User: The target is the bicarbonate transport ATP-binding protein CmpD from Planctomycetota.

Target sequence: MPDATDIAASVRQPPSSPSEISCQAVSVTFASGTTAVDDVSLQLEAGKIHSLIGASGCGKTTLLRSIAGLQACTKGRIELSPPAISERGEIGFVFQQPSLLPWLTTVENVMLPLELLGAYSRDERRKRATEILHSVRLADAADRMPNQLSGGMKMRVSIARALITRPSVLLLDEPFAALDDLLREQLGQLLRSLWNQYQFTAVLVTHNIAESILLSHQIVLMHDGKVQQIITNSLPEPRVRSIRTSPEFGRFYGQVSDQLRATADWESSDLDSNARNNGPQDNDELNNTGETFQ

Starting minibinder sequence: MKEAIKLVILFLFLFFFRVFFFNKSSGKDLEEVKKIAEEVAEEQKEAFEKYKEKNDGDDDDDEAFEAFIEISELFNKKLDDEE

Predicted structure:
């Protein structure tokens, strides 16, 4: 009789079910006494793209690493629901540095998570890696070494490696920060395409307001280790290329930017430079921007 | 570079550890998990040796491979402690 486990593996791809991410009173305090995350309670809806934004040091990367299991919470806990339970690839992680293993080819870097799982035959792992490489438009580079790849290509390989296990949650830590504006736009559109194709919940840490607006459904503003505000993205779907030049984009960008400045304006920064911001003015209340918050 | 590669490697092994020890849904026992870890480490050693034959010594590449081995050995020690 055929083994039921072998039959199941041969006849279906296990789709990921996206997970809701629940942060419950999460704190992270380092030995130095610095509290990087301070009593964060946050629900990140399953199947959506969420961004964490804020000033350097606001806790967004520490929170992301806590969700990934790379940083222990000092207090509180983080749960995924449904708890798809790590049977294959509950969480994928894309680091700011692609960090490909230099002795492995592109396809071998992508396969590595499956090898560690002991899942599938070697031929099947390579087939799956080749399919993911096609999705990130690198099928022609499968046999190249990392030193033969551009920075944008290395990031595509890193994303493919994170997705090979079909995770329910994809975490991205400033994945486009080192890239020029054209590459950043291309990789952002790729991420949205992959999200449509692979059905995961995404959490994106970025300091780039345009990225957060173009890519995400919700924007979480962080300051001093706390969640200050959660903003629902009001821009229409699909996020076509022309939306970046639309009046709606400009107004929403201005609103998010104003909220970031309001939360971070505890230091004596040059307020005159804020007055020269050309954000749209939707409110006839005499341009008192400090009085109109979301 | 060495720290960024360490984070990726650490995440891969923590993900692997979480799959096998917190959910048991993988269907693999501890001995099978040890075998997989040993086979992966040996395959990476062979790949690195082949890579080094074709490339001049680059200290960053050596550091990356040492990080992989260090974390792999830490993982194997945790597996031994589960026995």
């Amino acid at each position: 009789m055929p083994d039921a486990t072998d039959i199941a593996a041969s006849v279906r791809q296990p789709p990921s079910s996206p997970s809701e991410i629940s942060c419950q009173a999460v704190s992270v305090t380092f030995a130095s006494g610095t509290t990087a995350v301070d009593d964060v309670s946050l629900q990140l809806e399953a199947g959506k793209i969420h961004s964490l934004i804020g000033a350097s040091g606001c806790g967004k990367t520490t929170l992301l690493r806590s969700i990934a299991g790379l940083q222990a919470c000092t207090k509180g806990r983080i749960e995924l629901s449904p708890p798809a339970i790590s049977e294959r690839g509950e969480i994928g992680f894309v680091f700011q540095q692609p960090s490909l293993l230099p002795w492995l080819t592109t396809v071998e870097n992508v396969m590595l998570p499956l090898e560690l799982l002991g899942a599938y035959s070697r031929d099947e792992r390579r087939k799956r890696a080749t399919e993911i490489l096609h999705s990130v438009r690198l099928a022609d580079a499968a046999d190249r070494m990392p030193n033969q790849l551009s920075g944008g290509m290395k990031m595509r390989v890193s994303i493919a490696r994170a997705l090979i296990t079909r995770p329910s949650v994809l975490l991205l830590d400033e994945p486009f920060a080192a890239l020029d504006d054209l590459l950043r736009e291309q990789l952002g559109q790729l991420l949205r395409s992959l999200w449509n194709q692979y059905q995961f919940t995404a959490v994106l840490v970025t300091h780039n307001i345009a990225e957060s607006i173009l890519l995400s459904h919700q924007i979480v503003l962080m300051h001093d280790g706390k969640v200050q505000q959660i903003i629902t993205n009001s821009l229409p779907e699909p996020r076509v290329r022309s939306i970046r030049t639309s009046p709606e984009f400009g107004r929403f960008y201005g609103q998010v930017s104003d909220q970031l400045r309001a939360t971070a304006d505890w230091e004596s920064s040059d307020l005159d430079s804020n007055a020269r911001n050309n954000g749209p003015q939707d409110n006839d209340e005499l341009n008192n921007t400090g009085e109109t918050f979301q | 570079m060495k720290e960024a590669i360490k984070l990726v490697i650490l995440f891969l092994f923590l993900f692997f550890f979480r799959v096998f020890f917190f959910n048991k849904s993988s269907g693999k026992d501890l001995e099978e998990v040890k075998k997989i870890a040993e086979e992966v480490a040996e395959e990476q050693k062979e790949a690195f040796e082949k890579y080094k034959e074709k490339n001049d010594g680059d200290d960053d590449d050596d550091e990356a491979f040492e990080a992989f081995i260090e974390i792999s050995e830490l993982f194997n020690k945790k597996l031994d402690d589960e026995e």

Model: Both the structures and the binding changes here come from computer predictions of each variant's interface, not from measurements.

User: What do the binder mutations F11->Y, N23->G and E43->K do?

Model: Predicted binding is about the same, so the starting design remains the current lead. In helix 1, Y11 keeps target F93 and F95 and hydrogen-bonds to the F93 backbone, but loses L70 and I91. In helix 2, K43 turns a like-charge encounter with target E115 into a salt bridge, while giving up the bridge to R122. These trades may cancel. Loop residue 23 has little contact to lose.

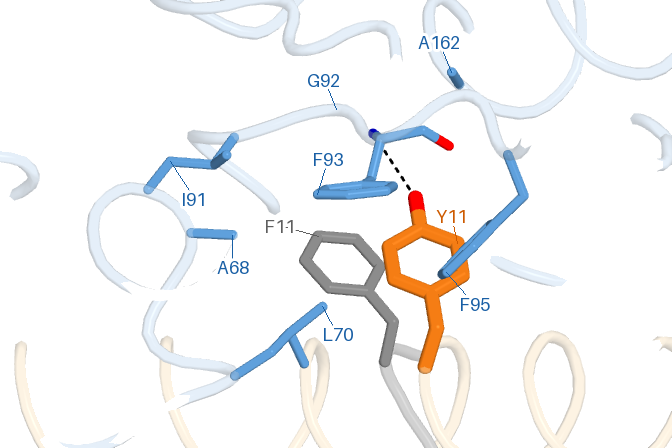
F11->Y near target L70, I91, F93 and F95, with the old side chain gray, the new one orange and target residues blue. In every panel, a dashed line is a polar contact in that particular model; only those that persist from model to model count as bonds in the text.

User: What about I9->L, F15->L and I36->T?

Model: The modelled interface improves, and this mutant becomes the current lead. In helix 1, L9 leaves target L101 and only grazes L112, while L15 keeps G89 but loses L117 and T165. In helix 2, T36 lets go of target L116 and G118. Binder L12 gains target L112, perhaps because the helix settles differently, but the contacts, mostly losses, don't explain the gain.

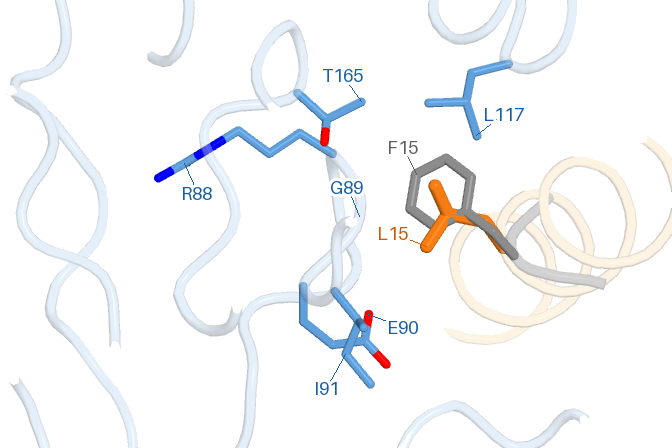
F15->L with target G89, L117 and T165.

User: How do L12->V and R18->K, both in helix 1, fare?

Model: This mutant is predicted to bind worse and is set aside. Binder L12 lies against target L112, P113 and L116, whereas the shorter valine reaches only L116. K18 preserves the salt bridge to target E90, so the lost hydrophobic contact is the likelier cause.

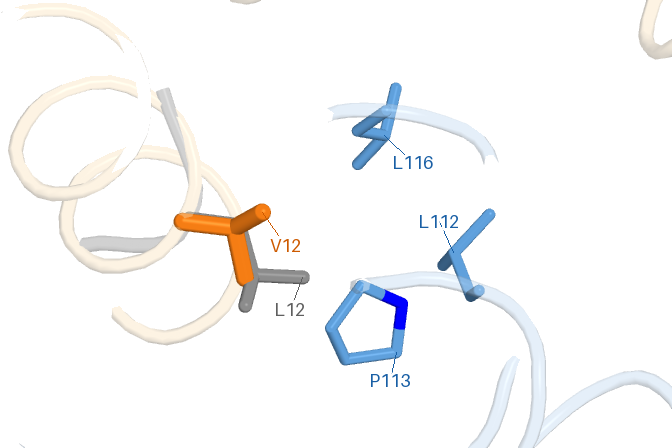
L12->V with target L112, P113 and L116.

User: And F16->L, Q44->N and A47->K?

Model: Predicted binding is better, and all three mutations pass into the current lead. L16 touches target L116 as well as L117. In helix 2, N44 loses target L104 but keeps the hydrogen bond to W103. Where A47 hardly reaches the target, the long, positive K47 rests against E108 and forms a salt bridge with it. Binder N23 also gains a hydrogen bond to the target I85 backbone. The new charge pair plausibly helps, though it isn't tested alone.

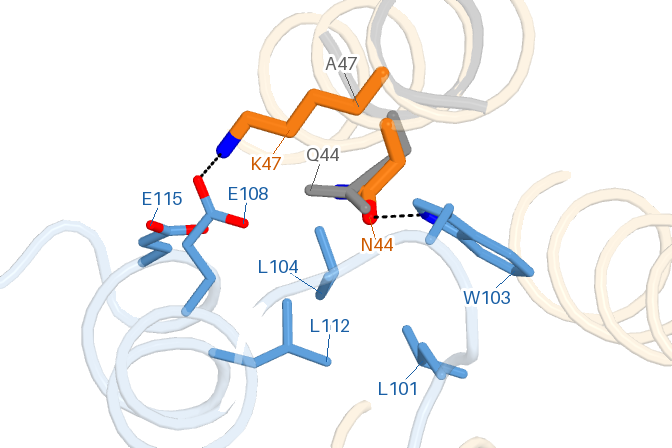
Q44->N and A47->K with target W103, L104 and E108.

User: What happens with L16->A and N44->S?

Model: The modelled interface deteriorates, so the current lead stays. A16 only brushes target L116 and L117, while S44 still hydrogen-bonds to W103. Binder N23 loses its bond to target I85, and R18 gains a salt bridge to E90. Reduced contact at position 16 may contribute, but the two mutations can't be separated.

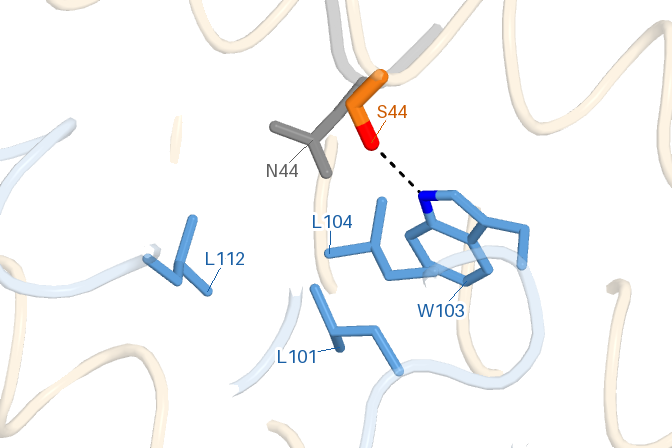
N44->S with target L101, W103, L104 and L112.

User: What about L10->A and L16->E?

Model: Predicted binding hardly changes, and neither mutation is kept. A10 no longer reaches target L70. E16 loses L117 but still meets L116, possibly through the nonpolar stem that glutamate has and alanine lacks. Binder F22 and N23 also leave target I85. Apparently L10 is dispensable, and position 16 need not be strictly hydrophobic.

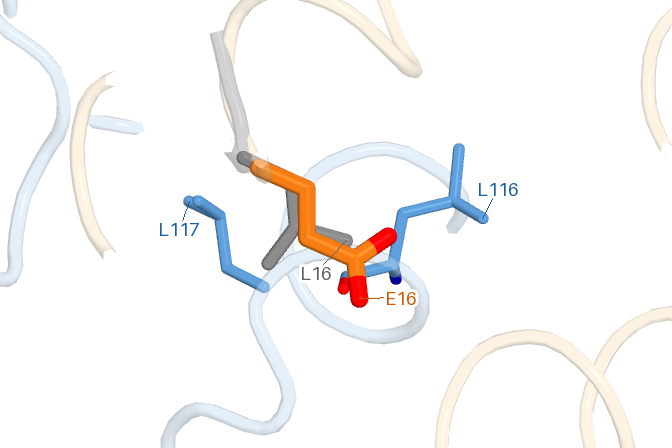
L16->E with target L116 and L117.

User: How do A4->K and Y51->F compare with the current lead?

Model: The mutant is predicted to bind better and takes over as the current lead. K4, early in helix 1, touches target Q97 as alanine does. F51, in helix 2, keeps P102, W103 and M145, a largely nonpolar patch that may suit a ring without a hydroxyl. Elsewhere, binder L15 gains target P113 and L116, F11 trades A68 and I91 for S86, and L10 leaves L70. With the same partners at both mutated sites, the gain may come from this resettling.

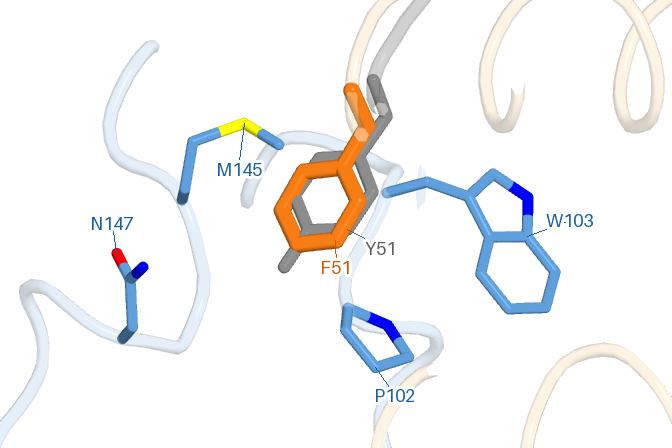
Y51->F with target P102, W103, M145 and N147.

User: What do F11->D and F20->Y do?

Model: The modelled interface deteriorates sharply, and both are discarded. Binder F11 sits among target L70, S86, F93 and F95, while D11 keeps only L70 and F95. The binder shifts, and its R18 loses a hydrogen bond to the target L117 backbone. Position 20 has no stable contact either way, so the likely problem is a small, charged side chain in a hydrophobic site.

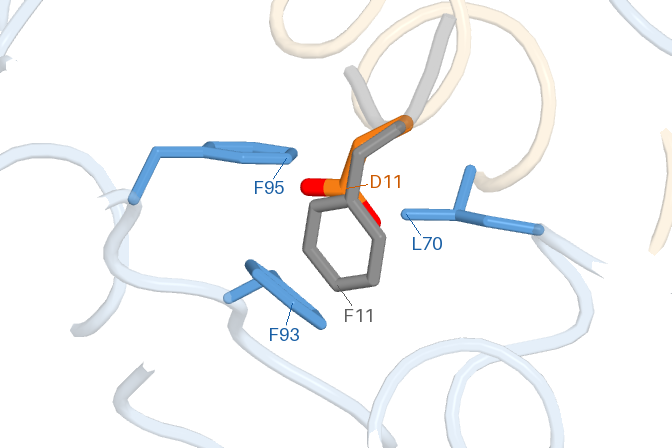
F11->D with target L70, F93 and F95, the old binder laid onto the new pose.

User: And L9->M, A64->L and F65->Y?

Model: Predicted binding is far worse, leaving the current lead in place. M9 still touches target L101, and in helix 3, L64 and Y65 keep P102 and W103 respectively. Farther away, binder L15 loses target L117, and R18 loses its hydrogen bond there. Extra bulk might disturb the fit, but the contacts give no clear reason for so large a drop.

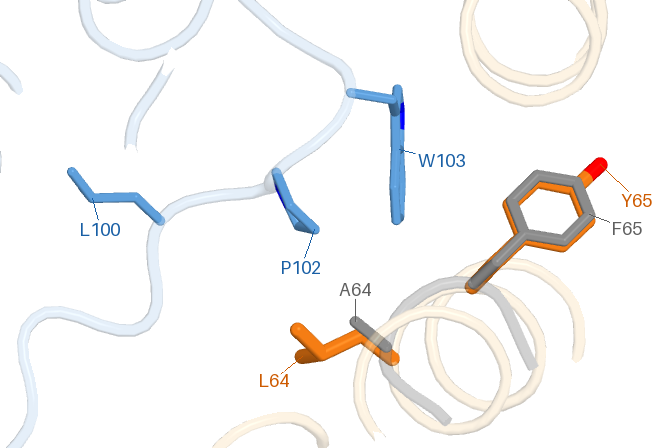
A64->L and F65->Y with target L100, P102 and W103.

User: What if F11->D and F20->Y are combined with A64->T?

Model: This mutant is also predicted to bind far worse and is dropped. T64 adds target W103 to its P102 contact, and Y20 stays out of contact. D11 finds a salt bridge with target R161 but abandons L70 and F93. The pose moves, taking binder K4 off target Q97 and I5 off S99 and L101. A charge pair seems a poor substitute for the aromatic ring.

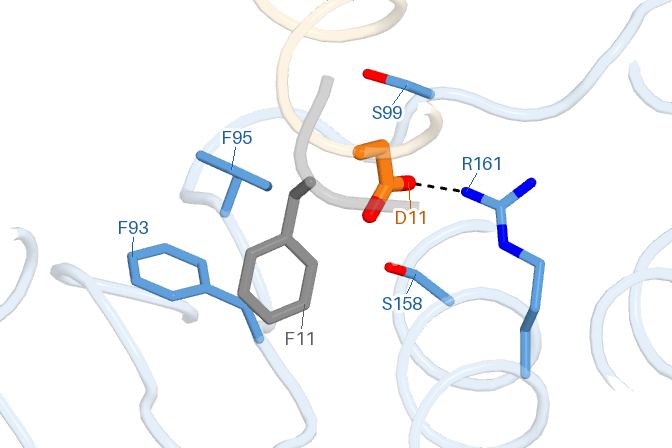
F11->D with target F93, F95, S99 and R161, the old binder laid onto the new pose.

User: How about V8->Q, L14->F and N44->P?

Model: The modelled interface deteriorates severely, and the current lead stands. No reliable pose emerges, so the new contacts are unknown. Glutamine puts a polar group where binder V8 meets target F95 and S99, and phenylalanine adds bulk where L14 skims L70. Proline cannot make N44's hydrogen bond to target W103 and may kink helix 2. Any of these could be responsible.

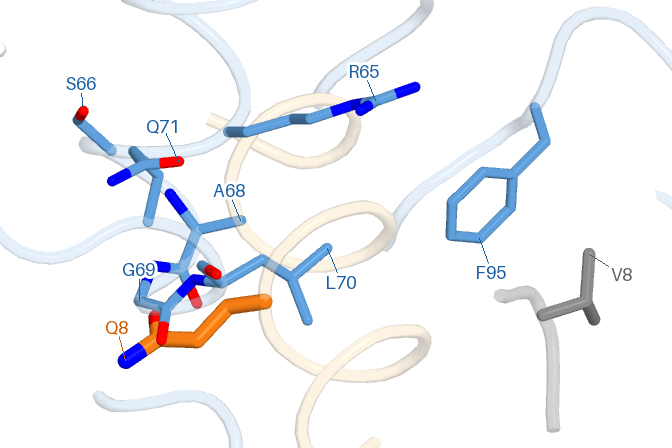
V8->Q with target A68, L70 and F95, the variant laid onto the earlier design's pose.

User: What comes of F11->Y, K47->E and F65->W?

Model: Predicted binding is much worse, with no trustworthy placement of the binder, so nothing is kept. Y11 appears tolerated in the first mutant, which points toward the other mutations. E47 would replace the salt bridge to target E108 with repulsion, and W65 might crowd target W103.

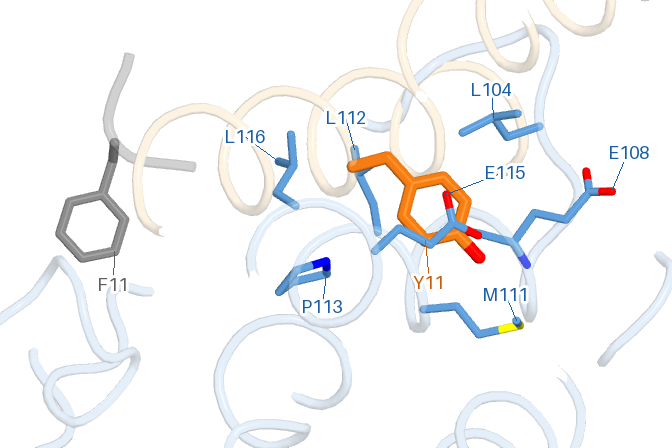
F11->Y, with target L104, E108, L112 and E115 drawn and the variant laid onto the earlier design's pose.

User: And V8->T, F11->L and F22->Y?

Model: The mutant is predicted to bind far worse and is passed over. T8 keeps target F95 but loses S99, while L11 keeps L70 and F93 but loses F95 and S86. In the loop, Y22 exchanges target I85 and R88 for S86. Binder L15 also loses target P113 and L116. Hydrophobicity alone may not suffice at position 11, although the other mutations could share the blame.

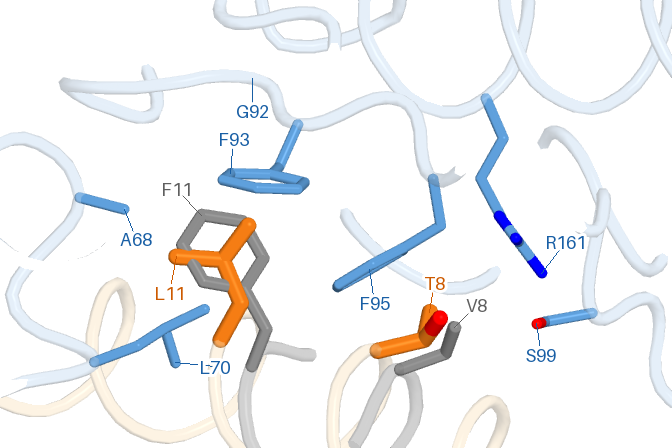
F11->L and V8->T with target L70, F93, F95 and S99.

User: What about F17->Y, V40->I and K47->L?

Model: The modelled interface deteriorates greatly and the pose is too uncertain to read, so the current lead is unchanged. Binder F17 only grazes target E87, while V40 lies against E115 and L116, where isoleucine may fit less well. Leucine at 47 cannot form the salt bridge with target E108, a plausible but unproven cause.

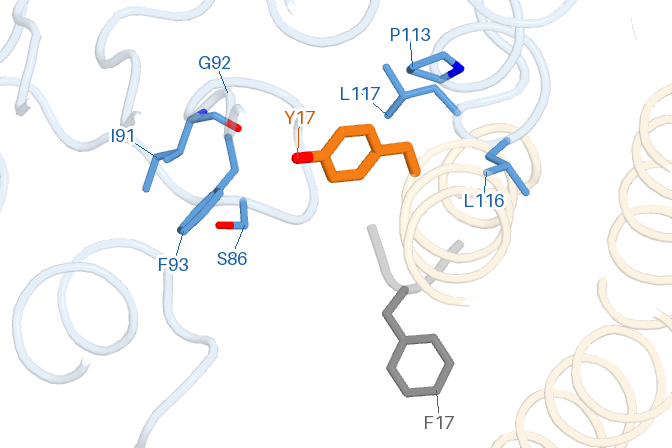
F17->Y with target S86, F93 and L117, the variant laid onto the earlier design's pose.

User: How do L14->V and F48->A fare?

Model: Predicted binding is far worse, and neither carries forward. V14 touches target G69 in place of leucine's faint contacts with L70, S86 and E87. A48 still meets target W103, but a methyl group offers much less surface than a ring, which may weaken that patch. Binder L15 also slips off target P113 and L116.

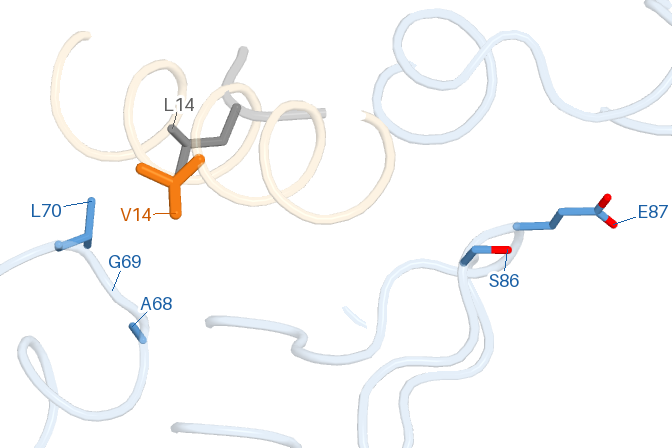
L14->V with target G69, L70, S86 and E87.

User: What do V8->R, L12->F and F21->L do?

Model: This mutant is predicted to bind much worse and is not kept. R8 leaves target F95 and S99 for Q97, F12 leaves P113 for F95 and R161, and L21 loses I85 and E87. The binder moves, and its K4 and I5 lose their partners. The larger side chains at 8 and 12 may push helix 1 out of position.

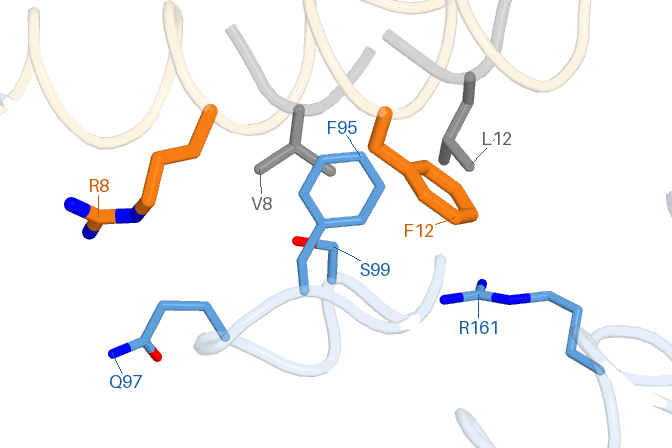
L12->F and V8->R with target F95, Q97, S99 and R161, the old binder laid onto the new pose.

User: Which design is best overall, and what does this target want?

Model: The best is the current lead, carrying A4->K, I9->L, F15->L, F16->L, I36->T, Q44->N, A47->K and Y51->F. It is predicted to bind far better than the starting design, with a confidently modelled interface.

Final sequence: MKEKIKLVLLFLFLLLFRVFFFNKSSGKDLEEVKKTAEEVAEENKEKFEKFKEKNDGDDDDDEAFEAFIEISELFNKKLDDEE

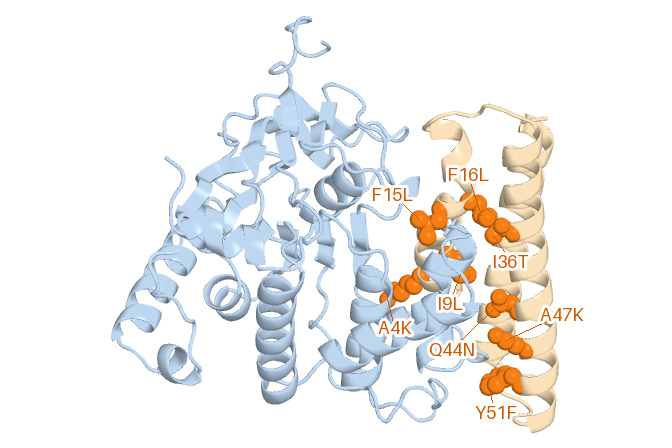
The whole final complex, with the target pale blue, the binder pale orange and side chains that differ from the start as orange spheres.

The predictions favor a largely hydrophobic helix 1, with an aromatic ring at binder position 11 against target F93 and F95, a compact valine at 8 by F95 and S99, and leucines at 12 and 15 toward P113, L116 and L117. Binder R18 adds hydrogen bonds to the target backbone there, while positions 10 and 16 look more forgiving.

On helices 2 and 3, they favor phenylalanines at 48, 51, 65 and 68 around target W103, a small alanine at 64 by P102, an asparagine at 44 that hydrogen-bonds to W103, and a lysine at 47 opposite E108.

They disfavor aspartate at 11, polar or long side chains at 8, shrinking or enlarging 12, losing the ring at 48 or the positive charge at 47, proline at 44, and added bulk at 64 and 65. Since every mutant combines mutations, these preferences remain inferences.